The binding site on NusB, a transcription antitermination protein from Salmonella gallinarum, poses a mixed chemical problem. Aromatic and aliphatic side chains lie among glutamines, carboxylates and loop backbone, so a minibinder has to cover nonpolar surface without leaving polar groups buried and unpaired.

Target sequence: MKPAARRRARECAVQALYSWQLSQNDIADVEYQFLAEQDVKDVDVLYFRELLSGVATNSAYLDGLMKPYLSRLLEELGQVEKAVLRIALFELSKRSDVPYKVAINEAIELAKTFGAEDSHKFVNGVLDKAAPVIRPNKK

Starting design, 67 residues: RNIYYFLVKAESVPSGEFEAFMREFAELGPEAARLAAELLEAYRESPEAVLEVVRQYLRELVRRLRR

The predicted pose of the binder on its target:
């Protein structure tokens, strides 16, 4: 599948996961609503759905992976930062076809696109510590 | 850019730029314009009020698609 289509799927996933986290709606309803209203012609829709399902099903596990490296409570994270980290940690822990450096670089880019001015620095700092634990071989 | 993009970014837009950002959002159409006005009113009260407007709208979107 094309890297650009996967990048767009991650961008869609940040937006949909943001909605899920804030609204408390079921992830399946969020996914359906998002796909009903957004132009997804250049999006890897299967990968988008995998990201939403994977993060929602594994959210406690993924939060546990980042928690030792947070300087503040998990509940105090911005919703964008939380969504971006959840996607990256899902890819690092559950998607061996996504290279280590790709998962990290894509997370930084998502934080630049959707987050506050310094969100990408925060995301990078967390992943620098968490990612080697998840993938010691960095592959 | 779509309604989702503007809602996601509303949390992180610098305070001096919020009104201009809402004017850009309002250009998407009548629904966006109403929401932008509501967000501007909430912004004058608190960041918490902004997030509550966003939350209520996101819940409504899902309800509109009830089968």
């Amino acid at each position: 599948m094309k890297p650009a289509a996967r990048r767009r799927a991650r961008e869609c996933a940040v937006q949909a996961l943001y909605s899920w986290q804030l609204s408390q709606n079921d992830i399946a309803d969020v996914e359906y609503q998002f796909l009903a209203e957004q132009d997804v012609k250049d999006v890897d829709v299967l990968y988008f759905r995998e990201l939403l399902s994977g993060v929602a099903t594994n959210s406690a596990y993924l939060d546990g992976l980042m928690k030792p490296y947070l300087s503040r409570l998990l509940e105090e994270l911005g919703q964008v930062e939380k969504a971006v980290l959840r996607i990256a940690l899902f890819e690092l822990s559950k998607r061996s076809d996504v290279p280590y450096k790709v998962a990290i670089n894509e997370a930084i880019e998502l934080a630049k696109t959707f987050g506050a001015e310094d969100s990408h620095k925060f995301v990078n700092g967390v992943l620098d510590k968490a990612a080697p634990v998840i993938r010691p071989n960095k592959k | 850019r779509n309604i989702y993009y503007f809602l996601v970014k509303a949390e992180s837009v610098p305070s001096g730029e919020f009104e201009a950002f809402m004017r850009e959002f309002a250009e998407l159409g009548p629904e966006a314009a109403r929401l932008a006005a509501e967000l501007l009113e909430a912004y004058r009260e608190s960041p918490e009020a902004v997030l509550e407007v966003v939350r209520q709208y996101l819940r409504e979107l899902v309800r509109r698609l009830r089968r």

All structures and binding outcomes here are computed predictions, not measurements. Binder residues are spelled out in full, and target residues take three-letter names. At the start, binder helix 1 lies against Gln15, Tyr18 and Phe114, while helix 4 runs past Leu22, Asp29 and Gln33.

Step 1 changes valine 54 and arginine 55, both in helix 4, to lysine. Benchmarked against the start, the variant ranks higher for predicted binding. Lysine 54 keeps the contact with Leu22 and adds a hydrogen bond to Tyr18 that valine's side chain cannot make. Lysine 55 stays against Leu22 but loses arginine's bond to its backbone, while glutamate 11 gains contacts with Tyr18, Gln79 and Val80. Lysine's nonpolar stem and polar tip may suit this mixed surface. The variant becomes the running best.

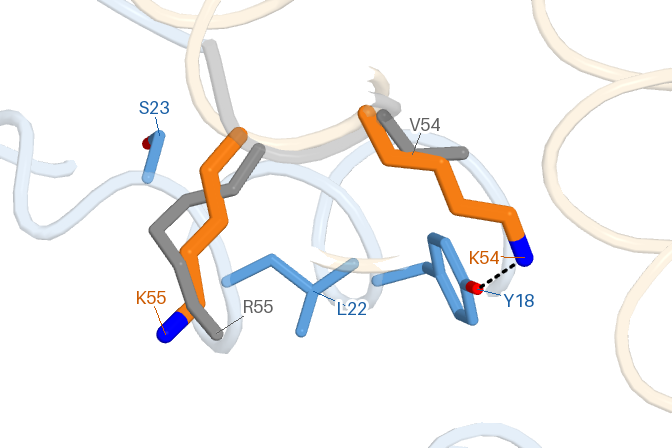
Valine 54 and arginine 55 to lysine, with old side chains gray, new ones orange, and target Tyr18, Leu22 and Ser23 blue. The close-ups each come from a single predicted structure, whose polar contacts are dashed; the text follows the consensus of the predictions, so the two can differ.

Step 2 changes asparagine 2 to valine and lysine 54 to leucine. Relative to the running best, the pair greatly weakens the predicted association. Asparagine 2, in the opening loop, hydrogen-bonds to Gln38, as lysine 54 does to Tyr18. Neither new side chain can do so, a plausible cause, although the variant has no reliable placement to inspect.

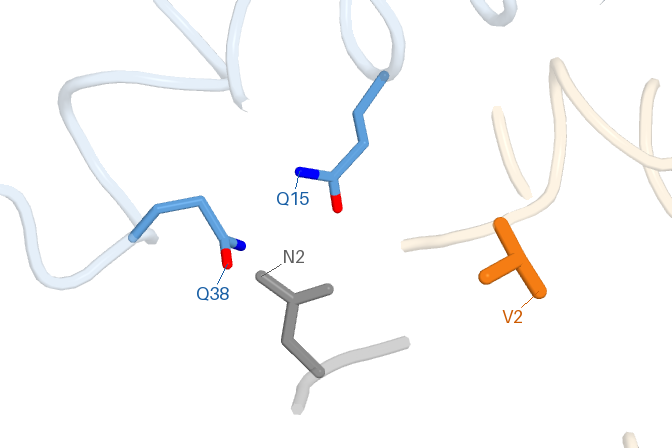
Asparagine 2 to valine, laid onto the earlier design's pose beside target Gln15 and Gln38.

Step 3 changes leucine 51 to phenylalanine and lysine 55 to leucine. Think of this as a large downgrade to predicted binding. Both original helix 4 residues rest on Leu22. The ring might crowd that patch, but the modelled complex is too uncertain to tell.

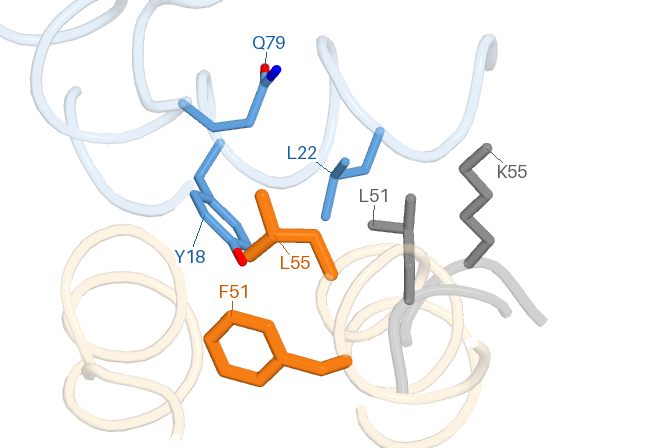
Leucine 51 to phenylalanine and lysine 55 to leucine, overlaid on the earlier pose near target Tyr18, Leu22 and Gln79.

Step 4 changes tyrosine 4 to serine and leucine 61 to asparagine. In prediction, the variant looks neither better nor worse than the running best, which stays. Serine trades the ring's contacts with Gln15, Gln33, Phe34 and Gln38 for a hydrogen bond to Gln15. Asparagine keeps leucine's contact with Gln33 and bonds to Glu37, while arginine 64 loses its salt bridge there. Gains and losses may cancel.

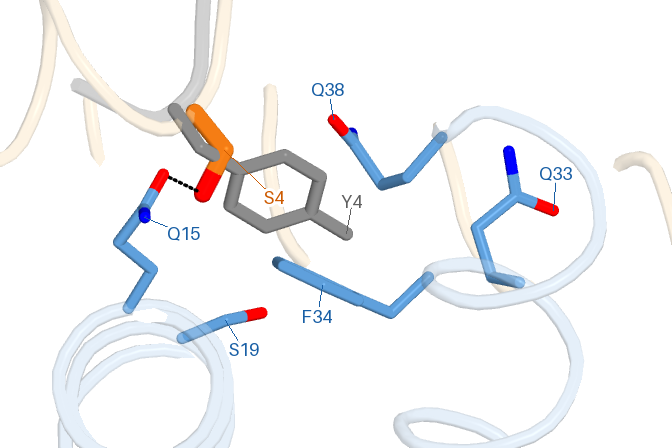
Tyrosine 4 to serine, with target Gln15, Gln33, Phe34 and Gln38.

Step 5 changes valine 8 to methionine, serine 12 to lysine and leucine 61 to arginine. The computed effect on binding is favorable. From helix 1, valine touches Gln15, Tyr18 and Phe114; the longer, flexible methionine also reaches Val14 and Val80, apparently filling a nonpolar pocket. Lysine 12 exchanges serine's bonds to target backbone for a salt bridge with Glu81, though it approaches the like-charged Arg72. Arginine 61 stays on Gln33 and pairs with Glu37. All three carry forward, their separate contributions unresolved.

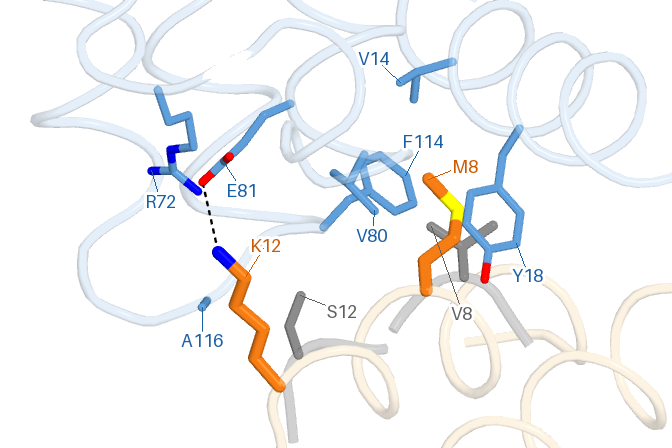
Valine 8 to methionine and serine 12 to lysine, with target Val14, Tyr18, Arg72, Val80, Glu81 and Phe114.

Step 6 changes lysine 9 to tyrosine and valine 62 to arginine. Against the running best, the variant ranks lower for predicted binding. Lysine 9 lies on Phe114 and hydrogen-bonds to the backbone of Lys112, Thr113 and Gly115, whereas tyrosine finds no lasting contact. Arginine 62 gains a salt bridge with Asp29 but gives up valine's packing on Val30 and Gln33. The new charge pair seems insufficient compensation.

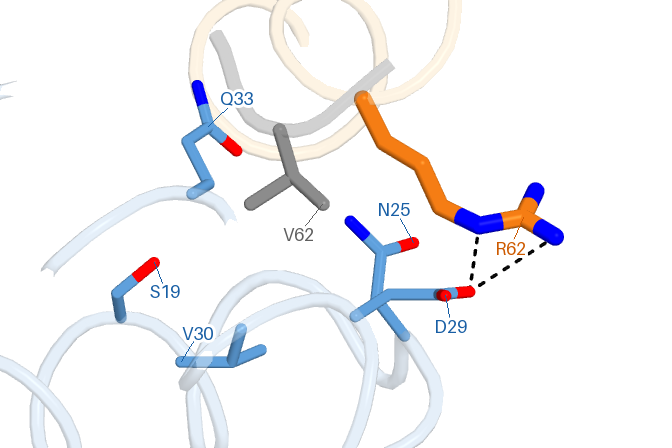
Valine 62 to arginine, with target Asn25, Asp29, Val30 and Gln33.

Step 7 changes methionine 8 to phenylalanine and leucine 58 to asparagine. The substitutions sharply weaken the modelled association, leaving no dependable pose. A rigid ring may not fit methionine's pocket, and asparagine puts a polar amide where leucine covers Tyr18, Ser19 and Leu22. Either could be responsible.

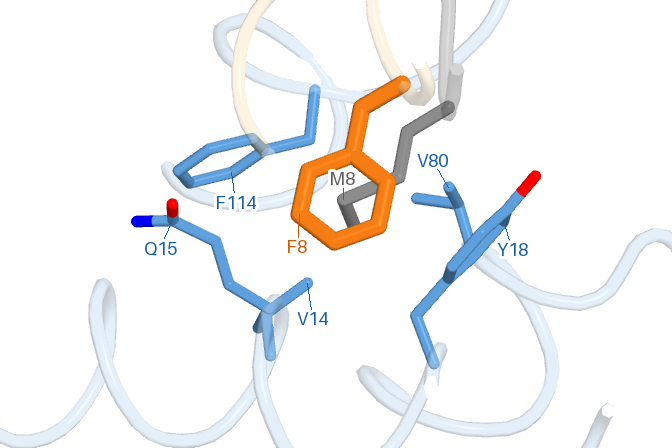
Methionine 8 to phenylalanine, with target Val14, Gln15, Tyr18, Val80 and Phe114.

Step 8 changes glutamate 11 to tyrosine and valine 62 to leucine. This amounts to a large downgrade in expected binding. Glutamate touches Gly78 and bonds to the Gln79 backbone, while tyrosine holds no stable contact. Leucine 62 retains Asn25, Asp29 and Gln33 but misses Val30. Hydrogen bonds from binder positions 4, 9 and 59 also disappear, suggesting that both helices sit less well.

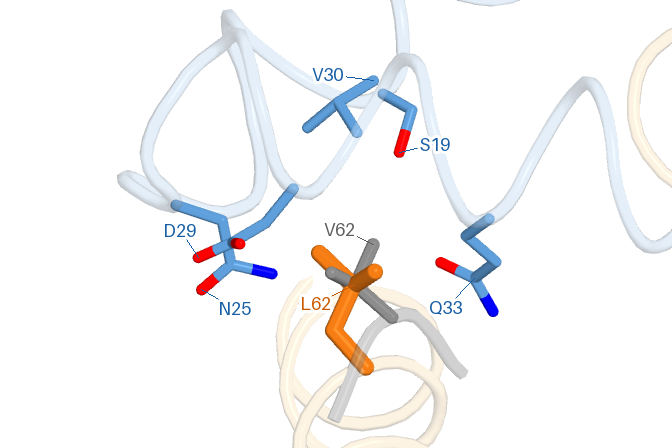
Valine 62 to leucine, with target Asn25, Asp29, Val30 and Gln33.

Step 9 changes leucine 7 to proline, leucine 58 to aspartate and leucine 65 to methionine. The variant looks like a far worse binder in the prediction, and cannot be placed with confidence. Proline may distort helix 1 where its backbone bonds to Tyr18, and aspartate would bring a charge against Leu22. The effect of replacing leucine 65, which touches Gln33 and Glu37, cannot be separated out.

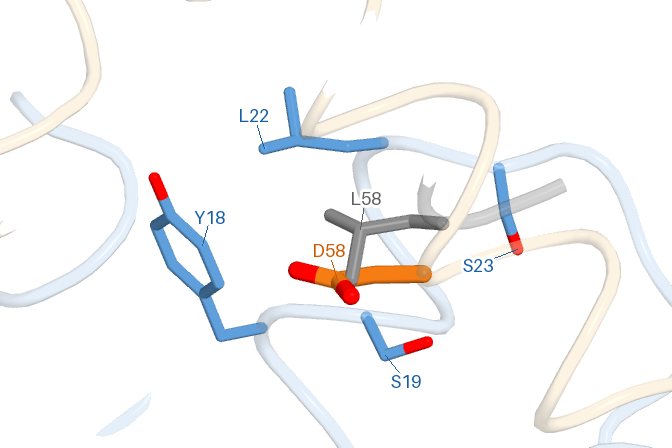
Leucine 58 to aspartate, superimposed on the earlier pose beside target Tyr18, Ser19 and Leu22.

Step 10 changes lysine 9 to glutamine and arginine 59 to leucine. The predicted effect on binding is strongly detrimental. Glutamine bonds to the Phe114 backbone in place of lysine's wider network. Leucine 59 only grazes Ser23 and Asn25, where arginine makes hydrogen bonds, and leucine 58 slips off Tyr18. Losing polar anchors on both helices may explain the size of the drop.

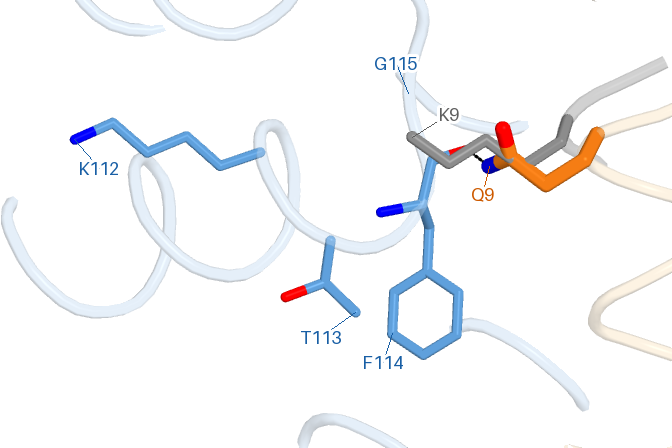
Lysine 9 to glutamine, with target Lys112, Thr113, Phe114 and Gly115.

Step 11 changes methionine 8 to isoleucine and arginine 66 to tyrosine. Compared with the running best, the variant ranks lower for computed binding. Isoleucine, branched like the original valine, falls short of Val14 and Val80. Near the end of helix 4, tyrosine 66 touches and hydrogen-bonds to Asp29 but cannot reproduce arginine's salt bridge. Both losses may contribute.

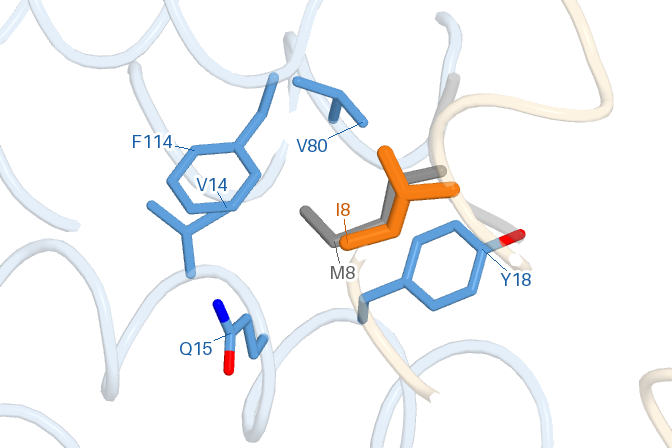
Methionine 8 to isoleucine, with target Val14, Tyr18, Val80 and Phe114.

Step 12 changes lysine 12 to glutamate, leucine 58 to phenylalanine and arginine 64 to tryptophan. Together they leave the predicted association about the same, and the running best stands. Phenylalanine covers Tyr18, Ser19 and Leu22 as leucine does, suggesting room for a larger nonpolar group. The salt bridges from position 12 to Glu81 and position 64 to Glu37 vanish, so they may matter little or be offset.

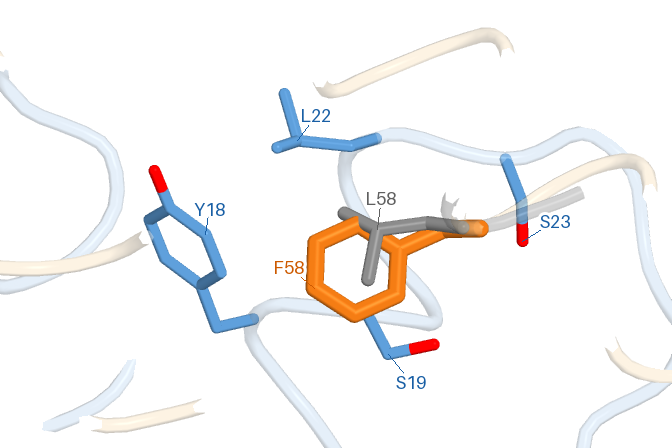
Leucine 58 to phenylalanine, with target Tyr18, Ser19, Leu22 and Ser23.

Step 13 changes lysine 9 to tyrosine and glutamate 11 to glutamine. Think of the pair as a downgrade to modelled binding. Of lysine's contacts, tyrosine keeps only the bond to the Thr113 backbone, and glutamine 11 lets go of Gly78 and Gln79. A flexible chain ending in an ammonium group probably suits that stretch of target backbone better than a phenol does.

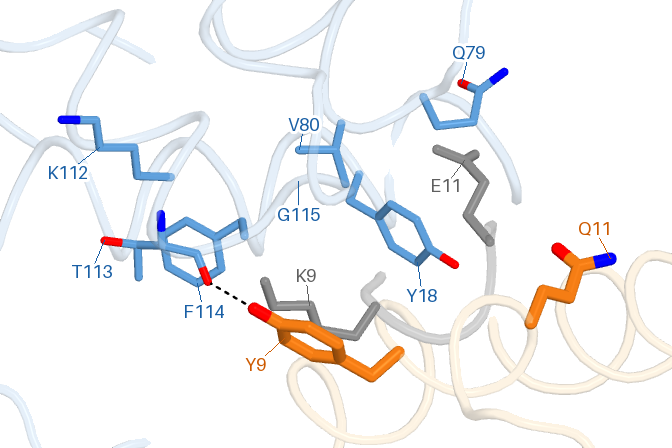
Lysine 9 to tyrosine and glutamate 11 to glutamine, with target Tyr18, Gln79, Val80 and Lys112 through Gly115.

Step 14 changes lysine 55 to leucine and arginine 66 to lysine. The variant is predicted to be a worse binder than the running best. Leucine scarcely reaches Leu22, on which lysine 55 rests, whereas lysine 66 preserves the Asp29 salt bridge. That points tentatively to position 55, although the backbone of arginine 59 also loses its bond to Asn25.

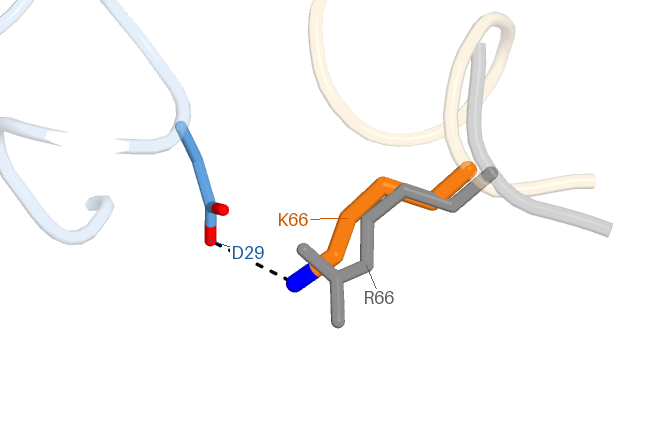
Arginine 66 to lysine, with target Asp29.

Step 15 changes lysine 12 to serine and leucine 65 to alanine. The effect on predicted binding is favorable. Serine stays on Ala116, shedding both the Glu81 salt bridge and the close approach to Arg72. Alanine keeps Gln33 but releases Glu37, and tyrosine 4 regains Gln38. Relief of charge repulsion is possible, but the contacts do not clearly explain the gain. Both substitutions carry forward.

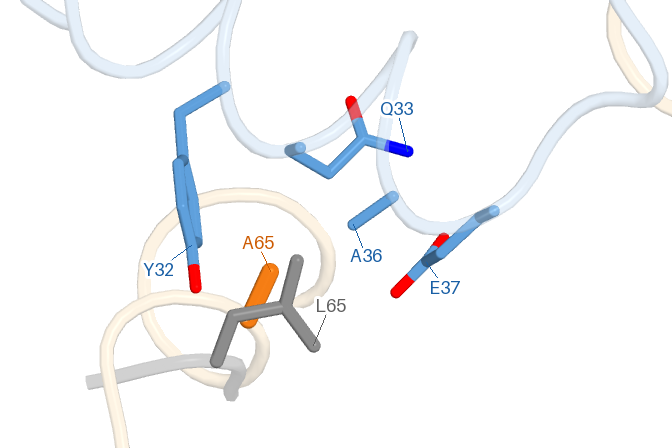
Leucine 65 to alanine, with target Tyr32, Gln33, Ala36 and Glu37.

Step 16 changes lysine 55 to tyrosine, arginine 61 to serine and alanine 65 to valine. Benchmarked against the running best, the variant ranks about equally for predicted binding and is not kept. Position 55 shifts from Leu22 to Ser23, and serine 61 loses the Glu37 salt bridge. Valine 65 extends beyond Gln33 to Tyr32, Ala36 and Glu37, which may compensate.

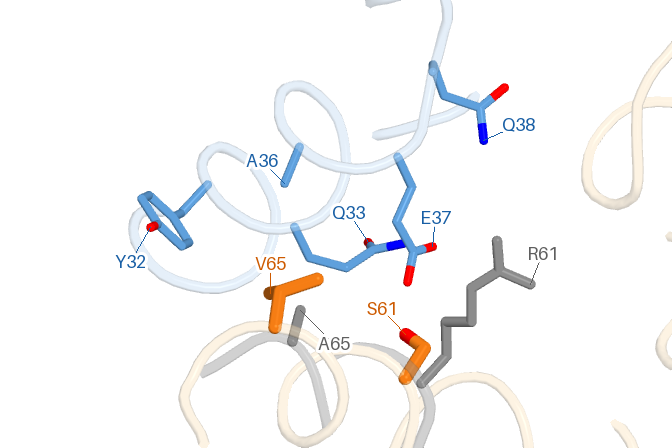
Alanine 65 to valine and arginine 61 to serine, with target Tyr32, Gln33, Ala36 and Glu37.

The overall best comes from step 15 and ranks far above the start for predicted binding, with a confidently modelled interface. It carries valine 8 to methionine, valine 54 to lysine, arginine 55 to lysine, leucine 61 to arginine and leucine 65 to alanine.

Final sequence: RNIYYFLMKAESVPSGEFEAFMREFAELGPEAARLAAELLEAYRESPEAVLEVKKQYLRERVRRARR

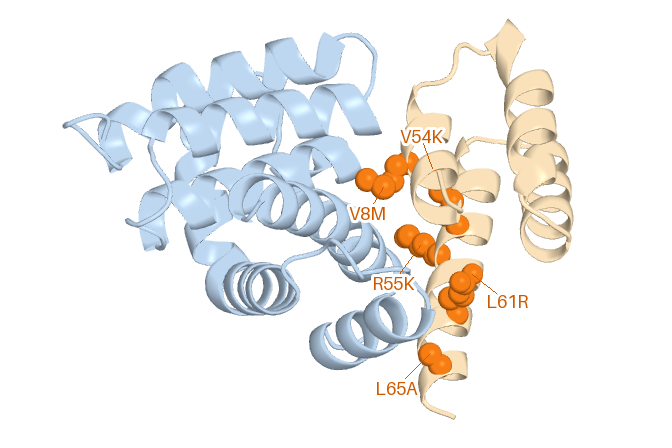
The final complex, with the target pale blue, the binder pale orange and side chains that differ from the start as orange spheres.

Because substitutions always come in groups here, preferences at single positions are inferences. On helix 1, the predictions favor a long, flexible nonpolar residue at position 8 to reach Val14 and Val80, lysine at 9 for the backbone around Phe114, and retention of glutamate 11, with asparagine 2 in the preceding loop. On helix 4, they favor lysines at 54 and 55 beside Tyr18 and Leu22, leucine or phenylalanine at 58, compact valine at 62, and arginine at 66 facing Asp29. Positions 4, 12, 61, 64 and 65 appear more tolerant, with small residues at 12 and 65 in the best design. The predictions argue against rings or branching at position 8, tyrosine at 9 or 11, small polar or acidic groups at 58, proline within helix 1, and leucine in place of the basic residues at 54, 55 and 59.